Designing a minibinder against an HTH LytTR-type domain-containing protein

A phenylalanine projects from one strand of the target, and side chains from two binder helices gather around its ring. The target is an HTH LytTR-type domain-containing protein from Bacillaceae, and the binder has 94 residues. Every structure and every effect on binding here is computed, not measured.

Target sequence: MELKIEYDHSLPANLTILRTKTHHEFVDKINHLFENPYPSNIIIAHNGSSFSPIDLKQVYYFFTESKAVYVKSEFGKQKITERLYEIESHLPNYFVRISRFEIVNLQWVQRFEYTFGGRITLHLKDKEQLYTTRSHTKKIKEILFRK

Starting binder: SNLEITVIGASPKPILLGIVIAIAIFVMVRYEEEGMDEKELWTKLYIIRLIAKGVAKLKDEKKLKYLEKEAQKVAKTQKLESLEKLLKKVEEAN

Computed backbone of the complex, before any changes:
Amino acid sequence: MELKIEYDHSLPANLTILRTKTHHEFVDKINHLFENPYPSNIIIAHNGSSFSPIDLKQVYYFFTESKAVYVKSEFGKQKITERLYEIESHLPNYFVRISRFEIVNLQWVQRFEYTFGGRITLHLKDKEQLYTTRSHTKKIKEILFRK
Amino acid sequence: SNLEITVIGASPKPILLGIVIAIAIFVMVRYEEEGMDEKELWTKLYIIRLIAKGVAKLKDEKKLKYLEKEAQKVAKTQKLESLEKLLKKVEEAN
């Protein structure tokens, strides 16, 4: 595979042209790459300058802390670049937004507990407890009591 | 693969963006032809997308020319460490 560079000052300032002698199917797929940044089963986390893929089945929950978004998994706490709303739109349906600050993997939840005041306590397999807000409790009830 | 990509543009910024796109295509071709791990593929593509976003924000032509040379080195092998280093340089330039 070879890269060549050609300056053509007659072109518009904002135009980039990629020319190939041989058509390759992946040249046609480049728009798909930039429109859909994730496979459905992986999230990319980072630690400093390193990036690592995490299988979504290994994720416990996502949370916001100090204006950054983190993933908690069997590999510990790692930072992600995306905002919670961006992640939420691409996650499988076993992930549920439980508050402004948290998205939980229901497969990691051991049991649910009703609390007075219209909230639900989620008891995770690692003994952590997470709490819904009133505004998110309806969706969680629908999932829990799906008929 | 015998794939050859010529990147054509009037100035360093469209050239650098074109190189970044070519790197993504080379990563995908290498995955298909050499059997790269799917997780490695998606990690590289994710970093390349972040590089492209960072380059789009850059205005300084001297920094863009420097990054063009660095990106050409990355285009040869598309190693994960080289992509991570390029991203860091793009972030430092902003």
């Amino acid at each position: 595979m070879e890269l060549k560079i050609e300056y053509d000052h007659s072109l518009p300032a904002n135009l980039t042209i990629l020319r190939t002698k041989t058509h390759h199917e992946f040249v046609d797929k480049i728009n798909h790459l930039f429109e859909n940044p994730y496979p459905s089963n992986i999230i990319i986390a980072h630690n400093g300058s390193s990036f690592s893929p995490i299988d979504l089945k290994q994720v416990y929950y996502f949370f916001t802390e100090s204006k950054a978004v983190y993933v908690k998994s069997e590999f510990g706490k790692q930072k992600i670049t995306e905002r919670l709303y961006e992640i939420e739109s691409h996650l499988p349906n076993y992930f549920v937004r439980i508050s402004r600050f948290e998205i939980v993997n229901l497969q990691w939840v051991q049991r649910f507990e009703y609390t007075f005041g219209g909230r639900i306590t989620l008891h995770l397999k690692d003994k952590e407890q997470l709490y819904t807000t009133r505004s998110h409790t309806k969706k969680i009830k629908e999932i829990l009591f799906r008929k | 693969s015998n794939l050859e990509i010529t990147v054509i543009g009037a100035s360093p910024k469209p050239i650098l963006l074109g190189i970044v796109i070519a790197i993504a295509i080379f990563v995908m071709v290498r995955y298909e032809e050499e059997g790269m791990d799917e997780k490695e593929l998606w990690t590289k593509l994710y970093i390349i997308r972040l590089i492209a976003k960072g380059v789009a924000k850059l205005k300084d032509e001297k920094k863009l020319k420097y990054l063009e040379k660095e990106a050409q080195k990355v285009a040869k092998t598309q190693k994960l460490e080289s992509l991570e280093k390029l991203l860091k340089k793009v972030e430092e330039a902003n």

That phenylalanine is target F51. Elsewhere, the binder's strand pairs with two target strands, while its first helix covers hydrophobic target residues including L3, I5, I30 and F34. Each variant changes the binder's running best, initially the starting design.

What P14G produces is essentially unaltered predicted binding. In the first helix, glycine gives up proline's packing against target T16 but keeps the backbone hydrogen bond to it, so the ring seems dispensable. The change is not kept.

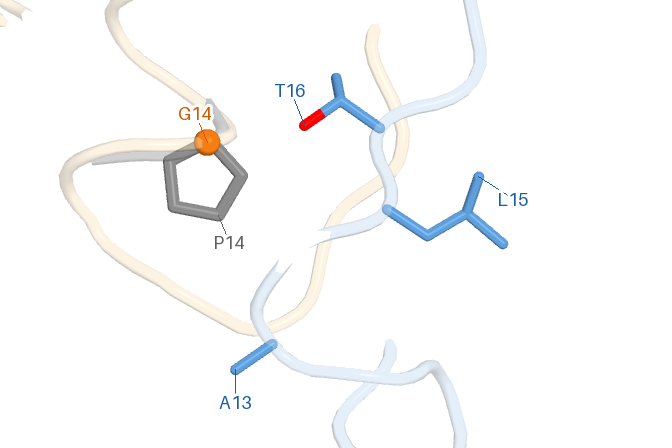
P14G beside target A13, L15 and T16, with the old side chain gray, the new one orange and target residues blue. The close-ups each come from a single predicted structure, whose polar contacts are dashed; some don't hold up in repeat predictions, and the text doesn't count them.

With G9Y, I15V, W42V and R49Y, the binder is predicted to hold the target more loosely. Y9 keeps the strand pairing and adds packing, but the shorter V15 in the first helix largely withdraws from target I5 and Y7. That loss may matter, although no change is isolated.

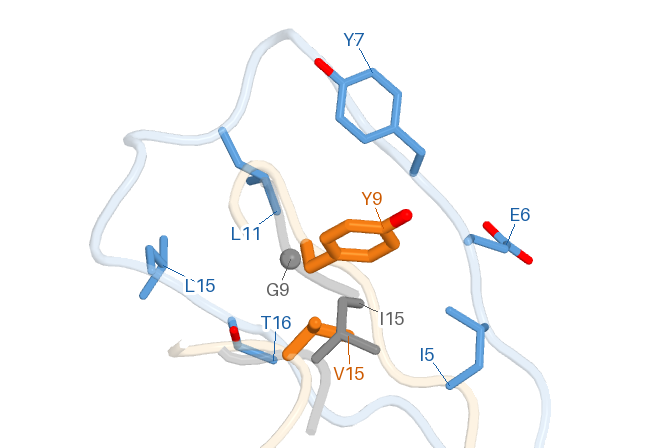
G9Y and I15V near target I5, E6 and Y7.

For F26M, the affinity prediction is flat, and the starting design stays. Methionine in the first helix still covers target M1 and L3 while losing target E2, suggesting that this patch does not require an aromatic ring.

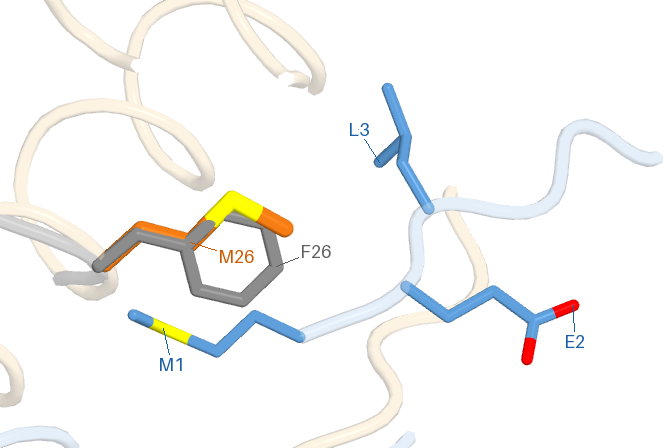
F26M beside target M1, E2 and L3.

If V7K, G9Y, P14F and Q72D are introduced, binding is expected to weaken. Binder positions 7 and 9 lose their backbone hydrogen bonds to target K4, E6 and D8, and pairing at the binder's N-terminus goes too. G9Y preserves its pairing in the earlier combination, so tyrosine alone seems an insufficient explanation.

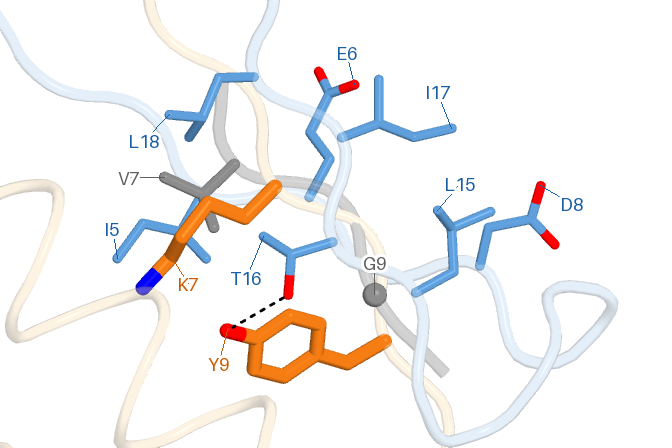
G9Y and V7K near target I5, E6, D8 and L18.

Carrying E4I, F26A, E33D and W42V, the modelled complex appears more stable than the running best. On the strand, I4 gives up salt bridges to target K4 and K21, but removes a negative charge beside target E2 and gains a backbone hydrogen bond to target T20. In the second helix, V42 trades target P39 for I42 and I44. A26 retains only target M1, and D33 makes no lasting contact. Less repulsion and a better hydrophobic fit are plausible reasons, and all four changes carry forward.

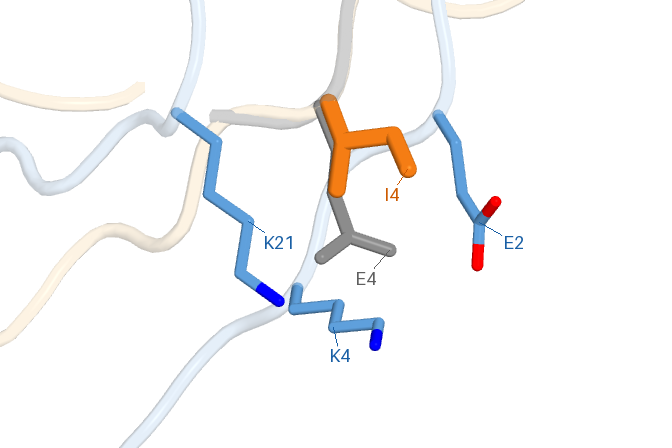
E4I beside target E2, K4 and K21.

What I4K, G9A, I15A and Y46S produce is weaker predicted binding. K4 forms a salt bridge with target E2, and A9 keeps the strand paired. However, A15 loses target I5, while S46 in the second helix reaches neither target F51 nor the hydrogen-bond partner T81. Shortening these side chains probably outweighs the new charge pair.

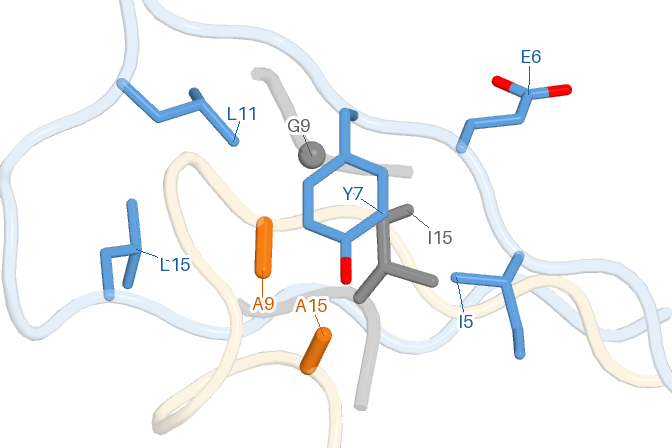
G9A and I15A near target I5, E6 and Y7.

With L3M, A10P and Y46A, the predicted grip is looser. In the loops flanking the strand, M3 loses target F26 and P10 adds target A13. A46, like serine before it, loses target F51 and T81, again pointing toward the tyrosine.

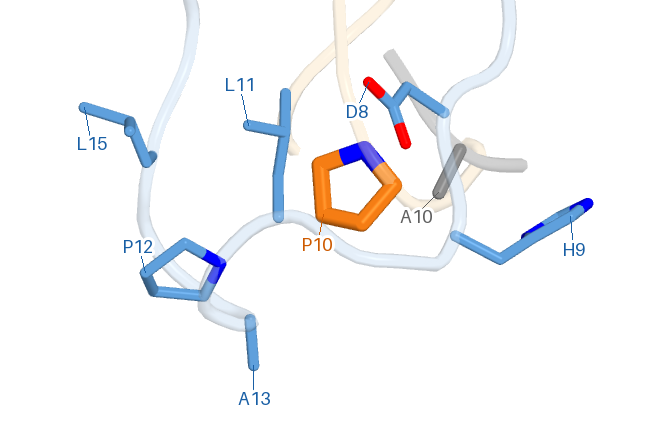
A10P near target H9, L11 and A13.

For L3F, A10R, I19L and E38G, predicted affinity falls sharply. F3 exchanges target F26 for H24, R10 loses the backbone hydrogen bond to target H9, and G38 only grazes target I42, while L19 keeps the same partners. Glycine may also destabilize the second helix, but the contacts do not explain so large a drop.

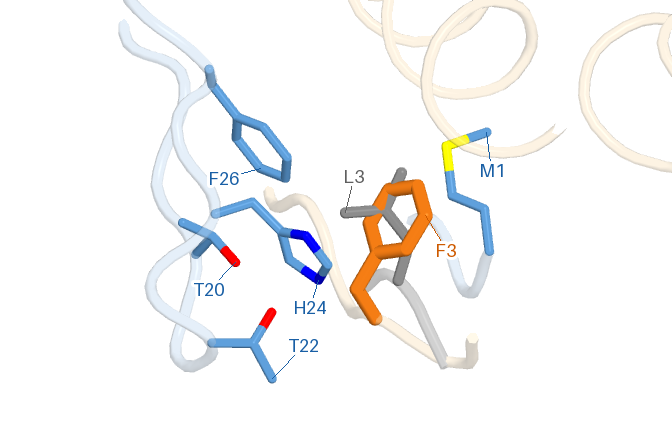
L3F near target M1, H24 and F26.

If I4K, G9A and K39A are introduced, binding is expected to weaken. Both strand positions keep their backbone hydrogen bonds, but A39 in the second helix loses target I42. Lysine's long hydrocarbon stem can supply packing that alanine cannot.

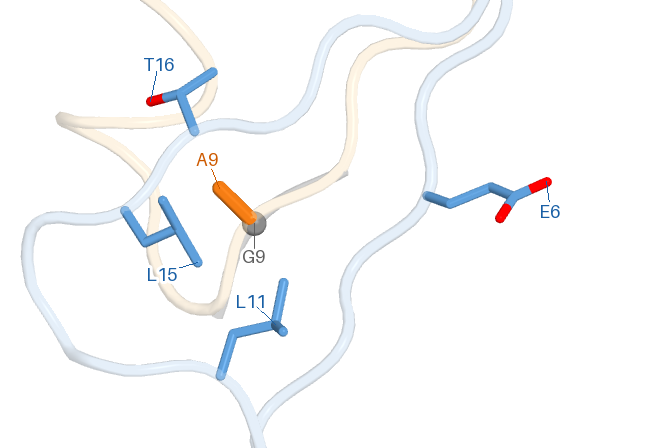
G9A near target E6, L11, L15 and T16.

Carrying I4K, G9A and A10K, the modelled complex appears about as stable as the running best, which stays. K10 preserves the loop's contacts with target H9 and L11. Since I4K and G9A recur here, K39A becomes the likely cost in the previous variant, unless A10K is compensating.

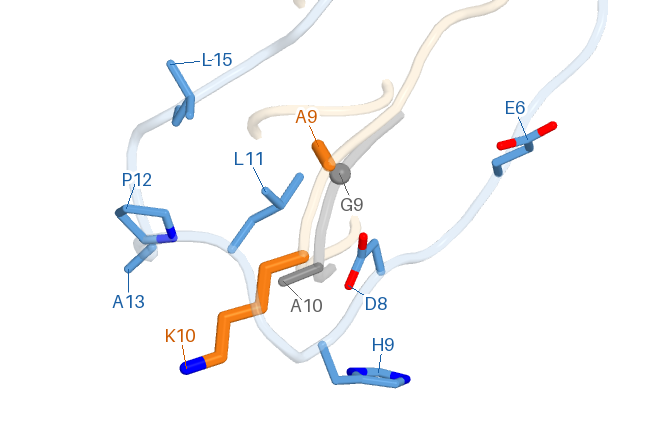
A10K and G9A near target E6, D8, H9 and L11.

What V7I, I15A, K39E and T43E produce is much weaker predicted binding. I7 stays paired and adds target L18, but A15 again loses target I5, and neither glutamate makes a lasting contact. The largely nonpolar surface of target I42, I44, F51 and P53 probably suits carboxylates poorly.

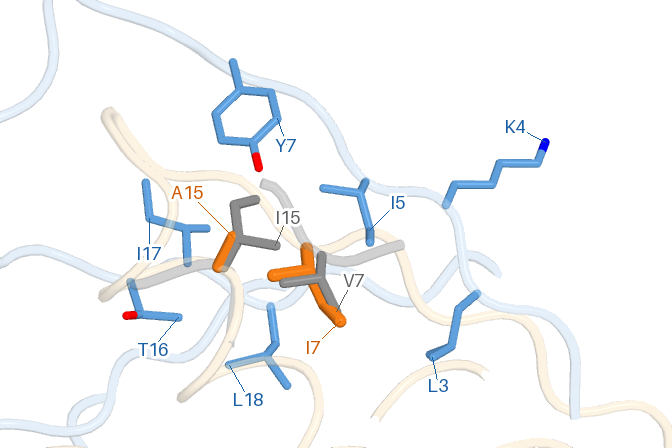
V7I and I15A near target I5, Y7 and L18, with the old binder laid onto the new pose.

With V29W, Y46N and L87F, the binder is predicted to attach more loosely. W29 reaches target F26, and F87 in the fourth helix adds target T81, but N46 loses both target F51 and T81. Every replacement of Y46 shares this loss, though always alongside other changes.

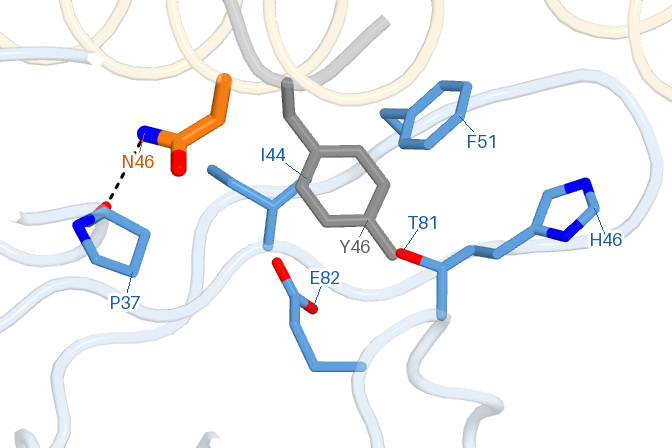
Y46N near target I44, F51 and T81.

For A26M, computed affinity is about level, so the change is not kept. Methionine extends from target M1 to L3, but contacts elsewhere shift in both directions, with no evident net gain.

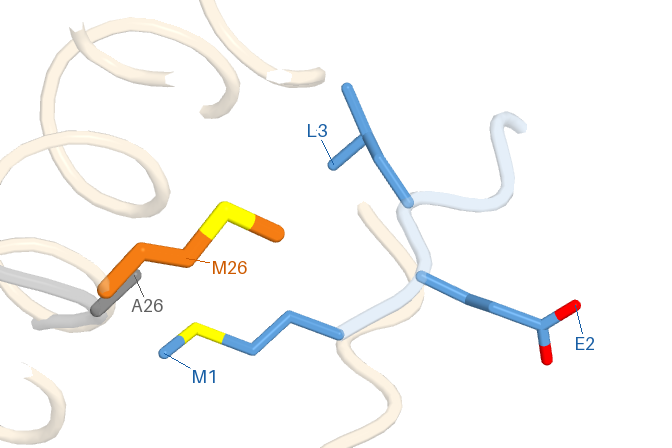
A26M beside target M1, E2 and L3.

If I21K is introduced, binding is expected to improve. This first-helix position gives up target L18, still lies against target I30 and F34, and gains a hydrogen bond to target N31. Lysine seems to suit the edge of a hydrophobic patch, where its stem can pack while its amino group finds a polar partner. This single change joins the running best.

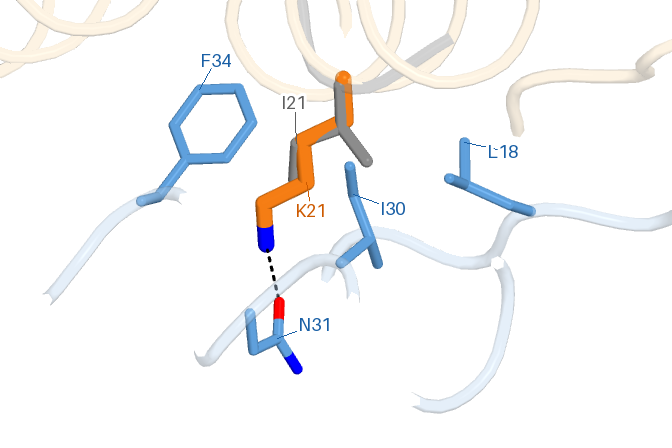
I21K beside target L18, I30, N31 and F34.

Carrying A26M, E32K and E84K, the modelled complex appears more stable, and all three changes are kept. M26 covers target M1, E2 and L3. In the first helix, K32 replaces a hydrogen bond to target H24 with a salt bridge to target E25, while K84 in the fourth helix settles against target F51. A26M alone is neutral on the earlier background, so the charge reversals are the likelier contributors, though their effects cannot be separated.

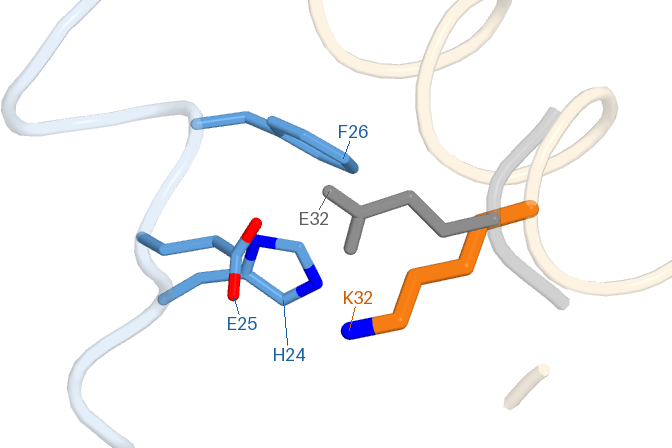
E32K beside target H24, E25 and F26.

What L41M produces is little change in predicted binding. Either hydrophobic side chain rests against target Y38 from the second helix, and leucine stays.

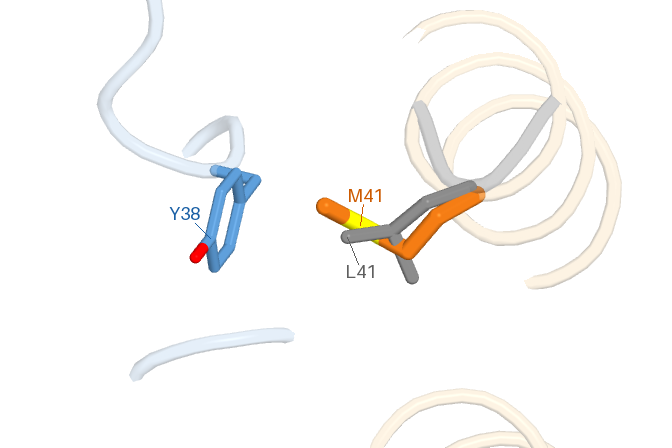
L41M beside target Y38.

The best design overall carries E4I, I21K, F26M, E32K, E33D, W42V and E84K relative to the start, and is predicted to bind far better.

Final binder: SNLIITVIGASPKPILLGIVKAIAIMVMVRYKDEGMDEKELVTKLYIIRLIAKGVAKLKDEKKLKYLEKEAQKVAKTQKLESLKKLLKKVEEAN

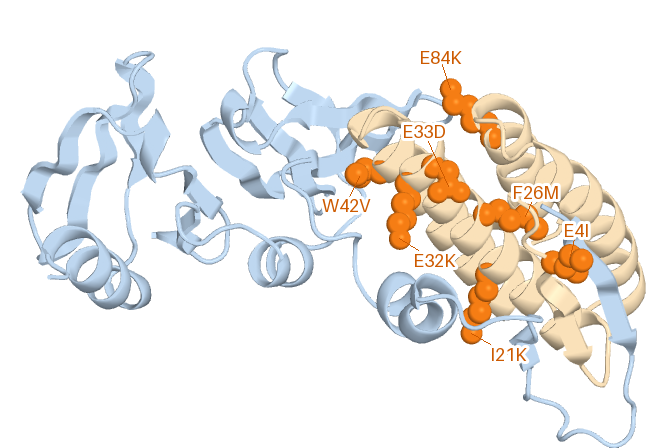
The whole final complex, with the target pale blue, the binder pale orange and side chains that differ from the start as orange spheres.

For this target, the predictions favor a binder whose backbone pairs through positions 5 to 9, supported by hydrophobic I15 and I19 over target L3, I5 and Y7. They favor tyrosine at binder position 46, packing against target F51 and hydrogen-bonding to target T81, with K39 and a compact V42 nearby. Lysine suits binder position 21, where it both packs and reaches target N31. On evidence from combined changes, it also suits positions 32 and 84, and an uncharged residue suits position 4. Binder positions 14, 26 and 41 tolerate some variation.

The cautions all come from combined changes. The predictions argue against breaking the strand pairing, shortening binder I15, K39 or Y46, placing acidic residues at binder positions 39 and 43, and, less certainly, putting glycine into the second helix.